A nanobody on the strands and loops of CcmA

The surface this nanobody covers on CcmA, a cell shape determination protein from Brevibacillus, is a row of strands and glycine-bearing loops, joined by a hydrophobic stretch from late in the chain. It mixes charged side chains with methionines and phenylalanines. All structures and binding outcomes here are predictions, with no measured affinity behind them.

The target sequence: MEPGNIRSDLTITGTVSASGGVYHDVKVRGEGRVDGDVDCRTFTCMGRCEFYGSLKAETAKITGDAIVSQNMQAAKAKITGNLDIHGNAELQEVLLRGELRVDGHISGEELEIKGMLKAKGDCQAERFLATGSFTVGGLLNAGRVDVRLYGDSTAKEIGGDQICVRRGFGSGLGAMFQSLFSPSAGSLTAGTIEGDDIYLEYTKASVVRGNNVTIGPGCEIGLVEYKKTLQQDKDARVADSRKV

The starting nanobody: QVQLVESGGGVVQPGRSLRLSCAASGSNFVILLMGWYRQAPGKQRELVASIIAEDGSTNYADSVKGRFTISRDNSKNTMYLQMNSLKPEDTAVYYCYANIARLLPSGRLGFNNYWGQGTQVTVSS

Co-folded model of the target and the binder:
Amino acid sequence: MEPGNIRSDLTITGTVSASGGVYHDVKVRGEGRVDGDVDCRTFTCMGRCEFYGSLKAETAKITGDAIVSQNMQAAKAKITGNLDIHGNAELQEVLLRGELRVDGHISGEELEIKGMLKAKGDCQAERFLATGSFTVGGLLNAGRVDVRLYGDSTAKEIGGDQICVRRGFGSGLGAMFQSLFSPSAGSLTAGTIEGDDIYLEYTKASVVRGNNVTIGPGCEIGLVEYKKTLQQDKDARVADSRKV
Amino acid sequence: QVQLVESGGGVVQPGRSLRLSCAASGSNFVILLMGWYRQAPGKQRELVASIIAEDGSTNYADSVKGRFTISRDNSKNTMYLQMNSLKPEDTAVYYCYANIARLLPSGRLGFNNYWGQGTQVTVSS
């Protein structure tokens, strides 16, 4: 790898196409299109940016819309608006205010979602912190899953150490969207939810497995298997339970 | 449905000021981001300024930095662009822009861009 003086900056103002390559800073102000793969240190988009290849960055800041037609990799991604990734996403730290779509799998360490995450594949993280909704086509797996539901969410399976799913109410992070959801409260649908400590509200699932399981209001669970404790709200429906 | 309405455009001499306004109206929406774009005849549309609703962070095109100021009032539904020291090259149609979250009929959040109709700013002697 050559020293940094072979990495030039790329600045796109207006509606301009540019070639992929290895850059220091990439800035788009307007409507930029980039042909080929991009490897850069910082990527900043204010407007609309479309990458026809893959995007690798240390830091990505998107204010507006971005499309990555292949894979995206970043250590930090801060998105206000929309980001579409048509491949896989490896985003170690994400702060999303808006919508993130990933056609493949998404992985990282901390995914903070204030809005909507749609992943057609799996979602893997250490911490998955969502205020809003999500659709994960496969497994949502994280050491900590902390969700404030606003609208409908789905995942095929959810796994974790600590899993907390609550309907959005009164939290500072939840206030941003609360006015949108007053008549239609949020819900989660999943097949299997498995973890150590589990608290669920307004969740429909076939099977919930854990050590300490609390089934809060609005839940409809087929089977709960628990090793230590099970607590069930009077408004929860659990068809069967067993201590294992 | 959400509608953006601009006002404040006009014809002014170089060195003078104009203040553009953009009001967002409708029901059941939350603004994430607002901004101003402009398009001069025969030129590409360019971002002039933007402001993030949650934290008030602003950004400006280099050509207007120090001369233009974007702001929002406390209602969070109206945005302003104060344009000082206007130059002939600032002549353009100015468009209000917003990224807005809405609850769709399906029960899901939708995140869409909305544009105003544009307001003409002409700076000429």

Residues are numbered sequentially along each chain, not by an antibody scheme. Each candidate is made from and compared with the reference, the best design so far.

The first candidate makes the binder edit E54->R in CDR2, and predicted affinity is lower. E54 forms salt bridges with the target's R97 and K114, while the arginine version has no reliable modelled pose. Putting a positive charge beside those positive side chains probably causes repulsion.

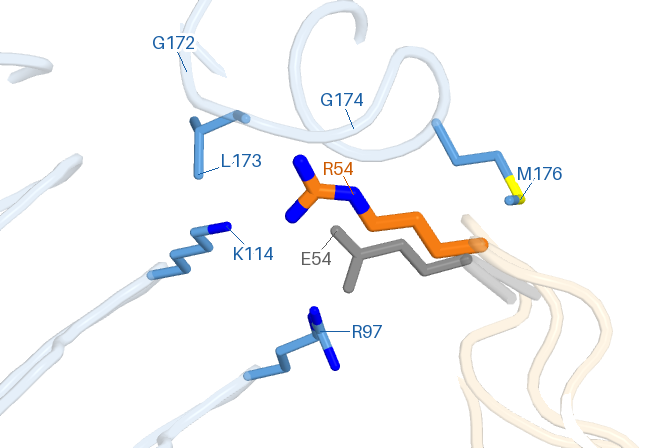
E54->R near target R97, K114 and M176, with the old side chain gray, the new one orange and target residues blue. These views use one predicted model apiece and draw its polar contacts as dashes; the text goes by what most predictions agree on, which may be fewer bonds.

With L109->P in CDR3, predicted affinity is about the same. Leucine rests on target G115, F177 and F181; proline keeps F181 and otherwise shifts to M116 and S133. One set of packing contacts seems to substitute for another, and the reference stays.

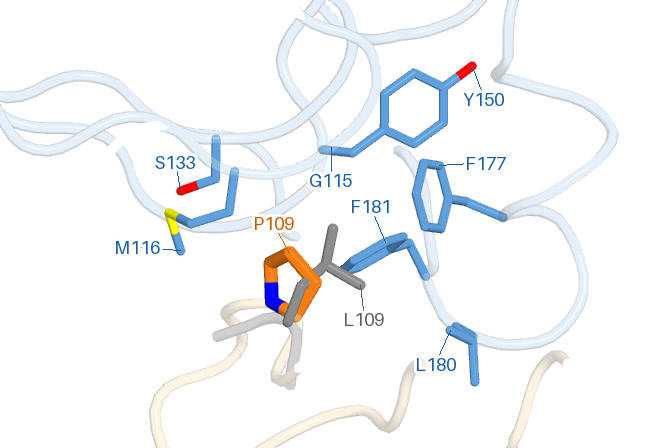
L109->P with target G115, M116, S133, F177 and F181.

Pairing S106->I with F111->W, both in CDR3, also leaves predicted affinity essentially level. Binder position 106 only grazes target D152 either way. Tryptophan keeps the phenylalanine's packing on target G98, E99, G115, M116 and F177 and adds a hydrogen bond to E99. The larger ring appears to fit, but the pair earns no place in the reference.

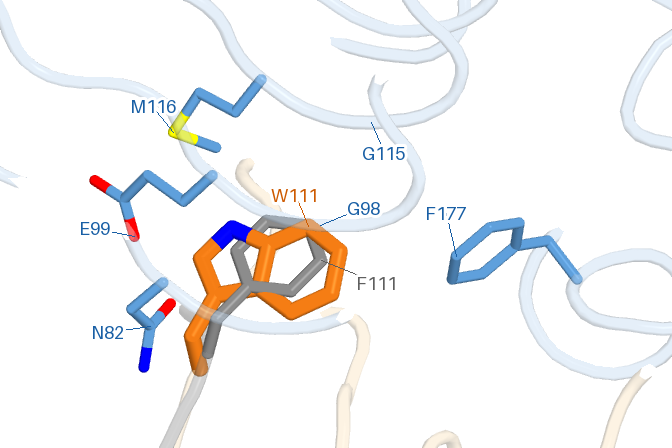
F111->W with target G98, E99, G115, M116 and F177.

N99->H, in CDR3, gives a predicted loss. The asparagine only brushes target D65, G81 and N82, and with histidine the complex cannot be placed with confidence. A rigid ring may sit awkwardly there, though such light contacts explain little.

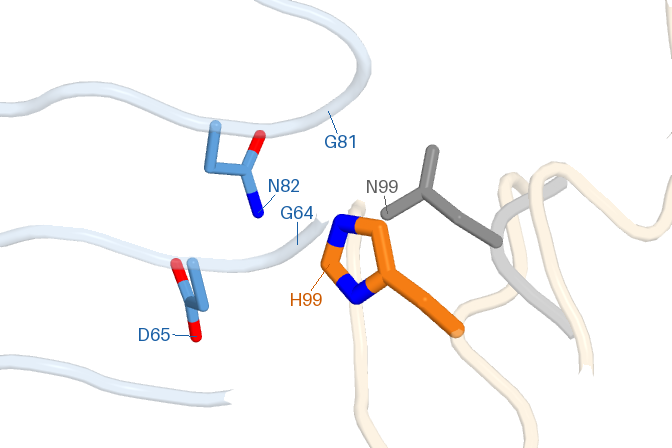
N99->H with target G64, D65, G81 and N82.

For F111->H, predicted affinity is lower. The phenylalanine lies across the target's G98 and G115 loops and reaches M116 and F177, whereas the histidine variant has no dependable pose. A smaller, more polar ring is plausibly a poorer cover for that patch.

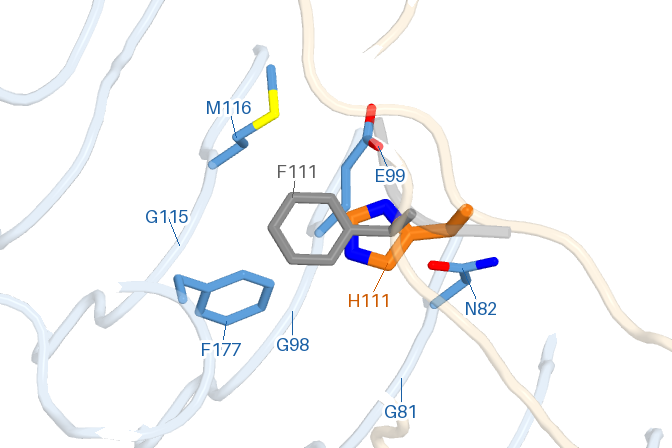
F111->H with target G98, E99, G115, M116 and F177.

The edit N99->K brings a large predicted gain. Where asparagine hardly made contact, lysine packs along target G64, G81 and N82, forms a salt bridge with D65 and hydrogen bonds to N82. Its long, flexible chain and positive tip seem to supply what both asparagine and histidine lack. This candidate becomes the reference.

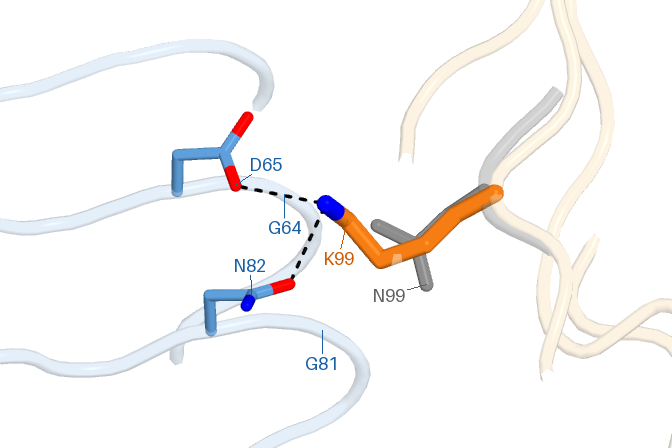
N99->K with target G64, D65, G81 and N82.

F111->Y produces a large predicted loss. In the new reference, F111 packs on target G98, E99, G115 and M116, and its backbone hydrogen bonds to N82. The tyrosine variant's pose is uncertain. Since tryptophan was accommodated earlier, bulk alone is an unlikely cause; the hydroxyl at the ring's tip may have nowhere suitable to go.

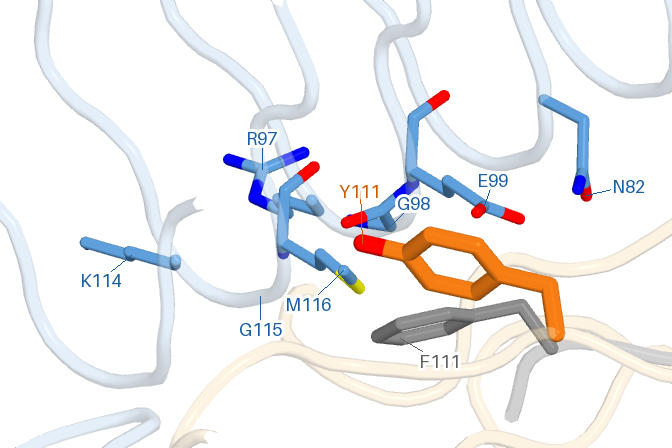
F111->Y laid onto the earlier design's pose, with target N82, G98, E99, G115 and M116.

Combining L109->V and F111->L lowers predicted affinity. Valine keeps target F181 and picks up M116 but leaves G115 and G132. Leucine at 111 keeps G98 and packs on G81 and N82, giving up E99, G115, M116 and the backbone hydrogen bond. The smaller side chains probably cover this area less well, though neither edit can be blamed alone.

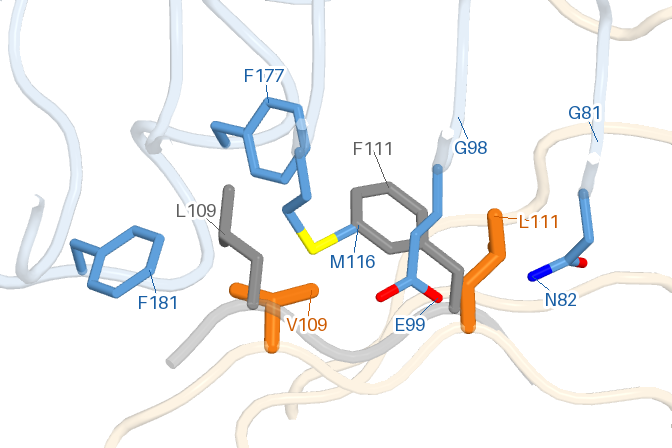
L109->V and F111->L with target G81, N82, G98, M116 and F181.

With R108->Q in CDR3, predicted affinity is higher. The arginine has no lasting contact in the reference, and in the starting design it sat near the target's like-charged K118. Glutamine packs on target M116 and hydrogen bonds to T135, so a shorter, neutral polar side chain appears to suit this spot. Q108 joins K99 in the reference.

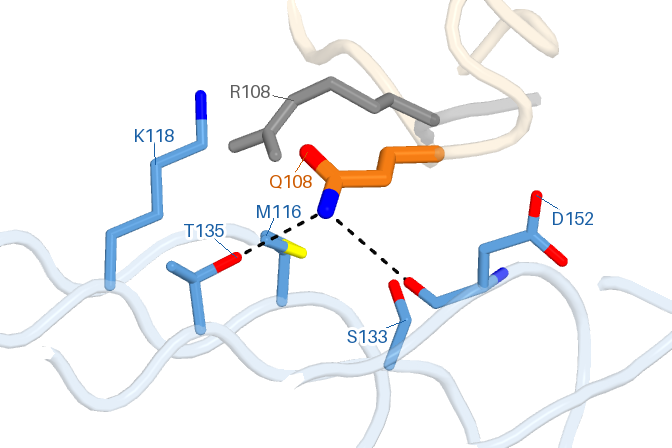
R108->Q with target M116, K118, T135 and D152.

N59->H in CDR2 together with N113->H in CDR3 gives a large predicted loss. Binder position 59 packs on target M46 before and after, but H113 loses the asparagine's hydrogen bond to target D65. Nearby, binder Y97 gains a hydrogen bond to D65 and K99 slips off target G64. Disturbance around D65 is a reasonable suspect, although the edits are not tested separately.

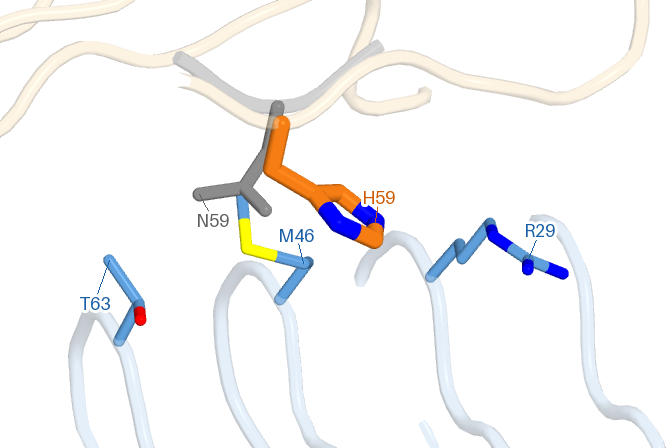
N59->H with target R29, M46 and T63.

L103->E, in CDR3, makes no appreciable difference to predicted affinity. Both side chains pack on target F181. Glutamate may lay its carbon stem against the ring while leaving its charge in water. The reference keeps leucine.

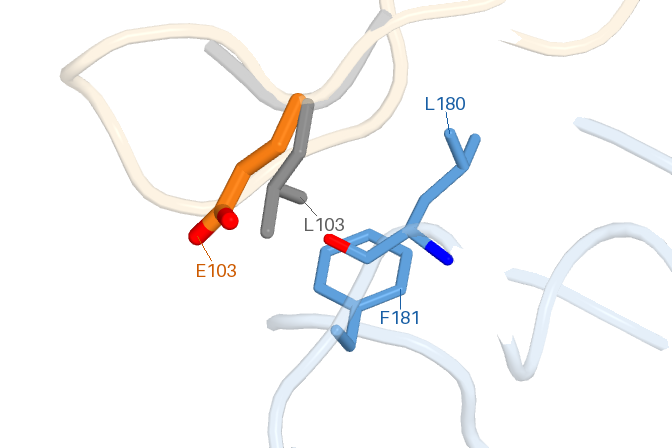
L103->E with target L180 and F181.

Predicted affinity is also roughly unchanged by E54->V. Valine gives up the salt bridges to target R97 and K114, keeps packing on R97 and adds M176. Set beside the arginine result, this suggests that avoiding a positive charge matters more here than supplying a negative one. E54 stays.

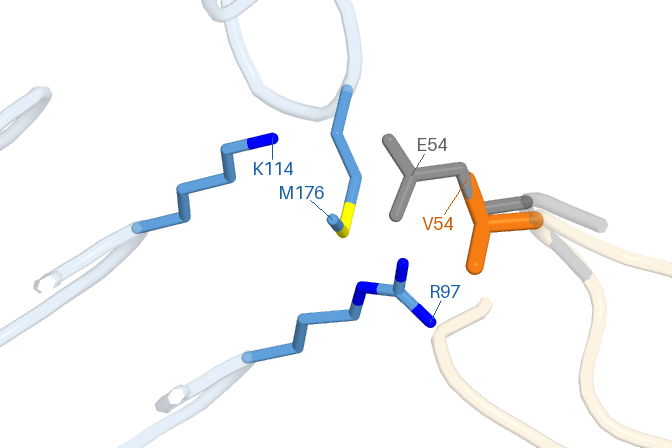
E54->V with target R97, K114 and M176.

The candidate carrying N59->K and K99->Y has much lower predicted affinity. Binder K59 keeps target M46 and adds a hydrogen bond to T63. Binder Y99 packs on target G81, N82 and G98 and hydrogen bonds to N82 and the G81 backbone, but the salt bridge to D65 is gone. Binder I52 also loses its packing on T63, and F111 its backbone bond to N82. The missing salt bridge is a likely contributor, but position 59 may share responsibility.

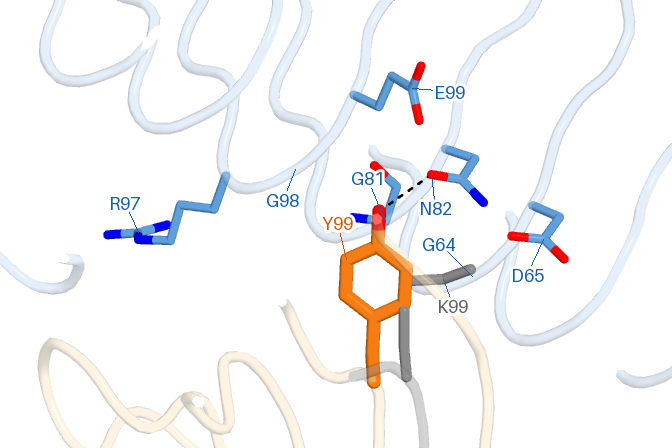
K99->Y with target D65, G81, N82 and G98.

L32->D in CDR1 leads to a large predicted loss. Leucine packs against target M176, and the aspartate variant yields no trustworthy pose. Trading a hydrophobic contact for a charge that prefers water would be expected to cost binding.

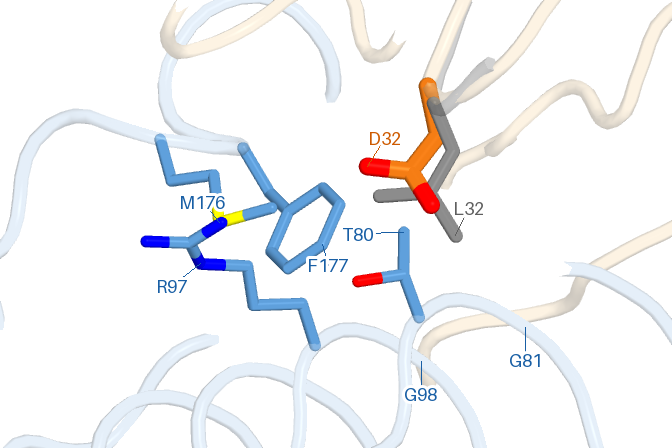
L32->D laid onto the earlier design's pose, with target T80, R97, M176 and F177.

Together, I31->Y in CDR1 and Y97->T in CDR3 give a predicted gain. Binder position 31 has no persistent target contact with either side chain, and threonine drops the tyrosine's faint contact with target G64 and D65. These contacts do not explain the gain, and neither edit can claim it alone. Both enter the reference.

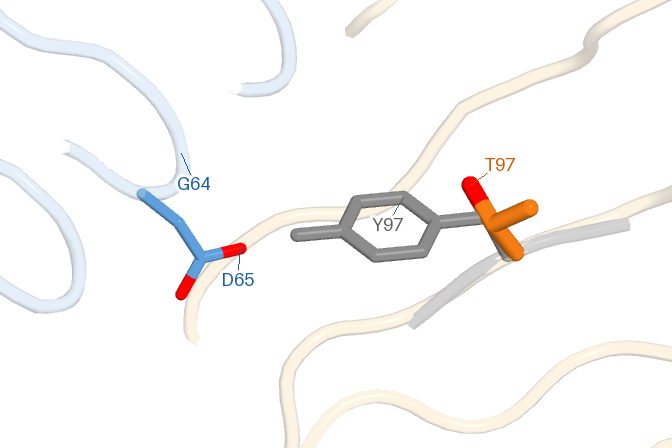
Y97->T with target G64 and D65.

Q108->G results in a predicted loss. In this reference, glutamine packs on target M116 and hydrogen bonds to T135 and the backbone of D152, while glycine holds no stable contact. That suggests glutamine helps through its own interactions, beyond simply removing arginine's charge. The reference keeps Q108.

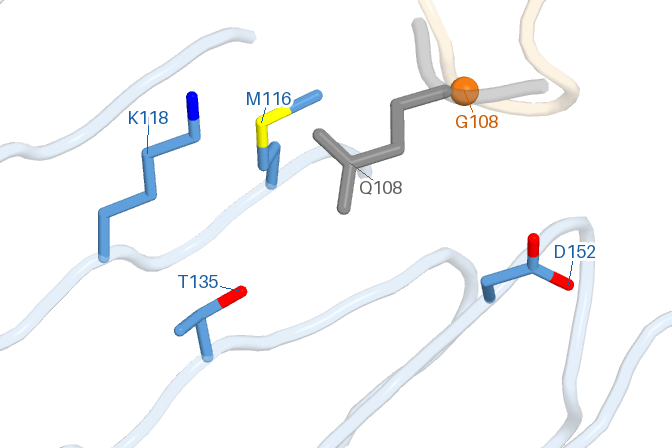
Q108->G with target M116, K118, T135 and D152.

The best design overall carries I31->Y, Y97->T, N99->K and R108->Q. Its predicted affinity is much higher than that of the starting nanobody, and its interface is modelled with confidence.

Its sequence: QVQLVESGGGVVQPGRSLRLSCAASGSNFVYLLMGWYRQAPGKQRELVASIIAEDGSTNYADSVKGRFTISRDNSKNTMYLQMNSLKPEDTAVYYCTAKIARLLPSGQLGFNNYWGQGTQVTVSS

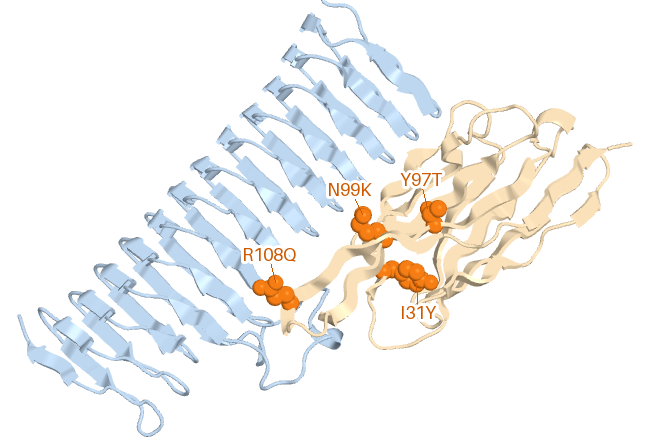
The whole final complex, with the target pale blue, the binder pale orange and side chains that differ from the start as orange spheres.

For this target, the predictions favor a CDR3 with lysine at 99 reaching target D65 and N82, glutamine at 108 meeting target M116, T135 and D152, and phenylalanine at 111 covering the target's G98 and G115 loops. Tryptophan at 111 looks tolerable, on the evidence of one paired edit. In CDR1 they favor hydrophobic leucine at 32 against target M176. Binder N59 on target M46 and N113 on target D65 are safest kept, and Y31 and T97 are favored as a pair. There is more latitude at binder positions 54, 103 and 109, where valine, glutamate and proline respectively make little predicted difference.

The predictions argue against a positive charge at binder position 54 beside target R97 and K114, aspartate at 32, a ring in place of K99, histidine or tyrosine at 111, shrinking 109 and 111 together, and removing the side chain at 108.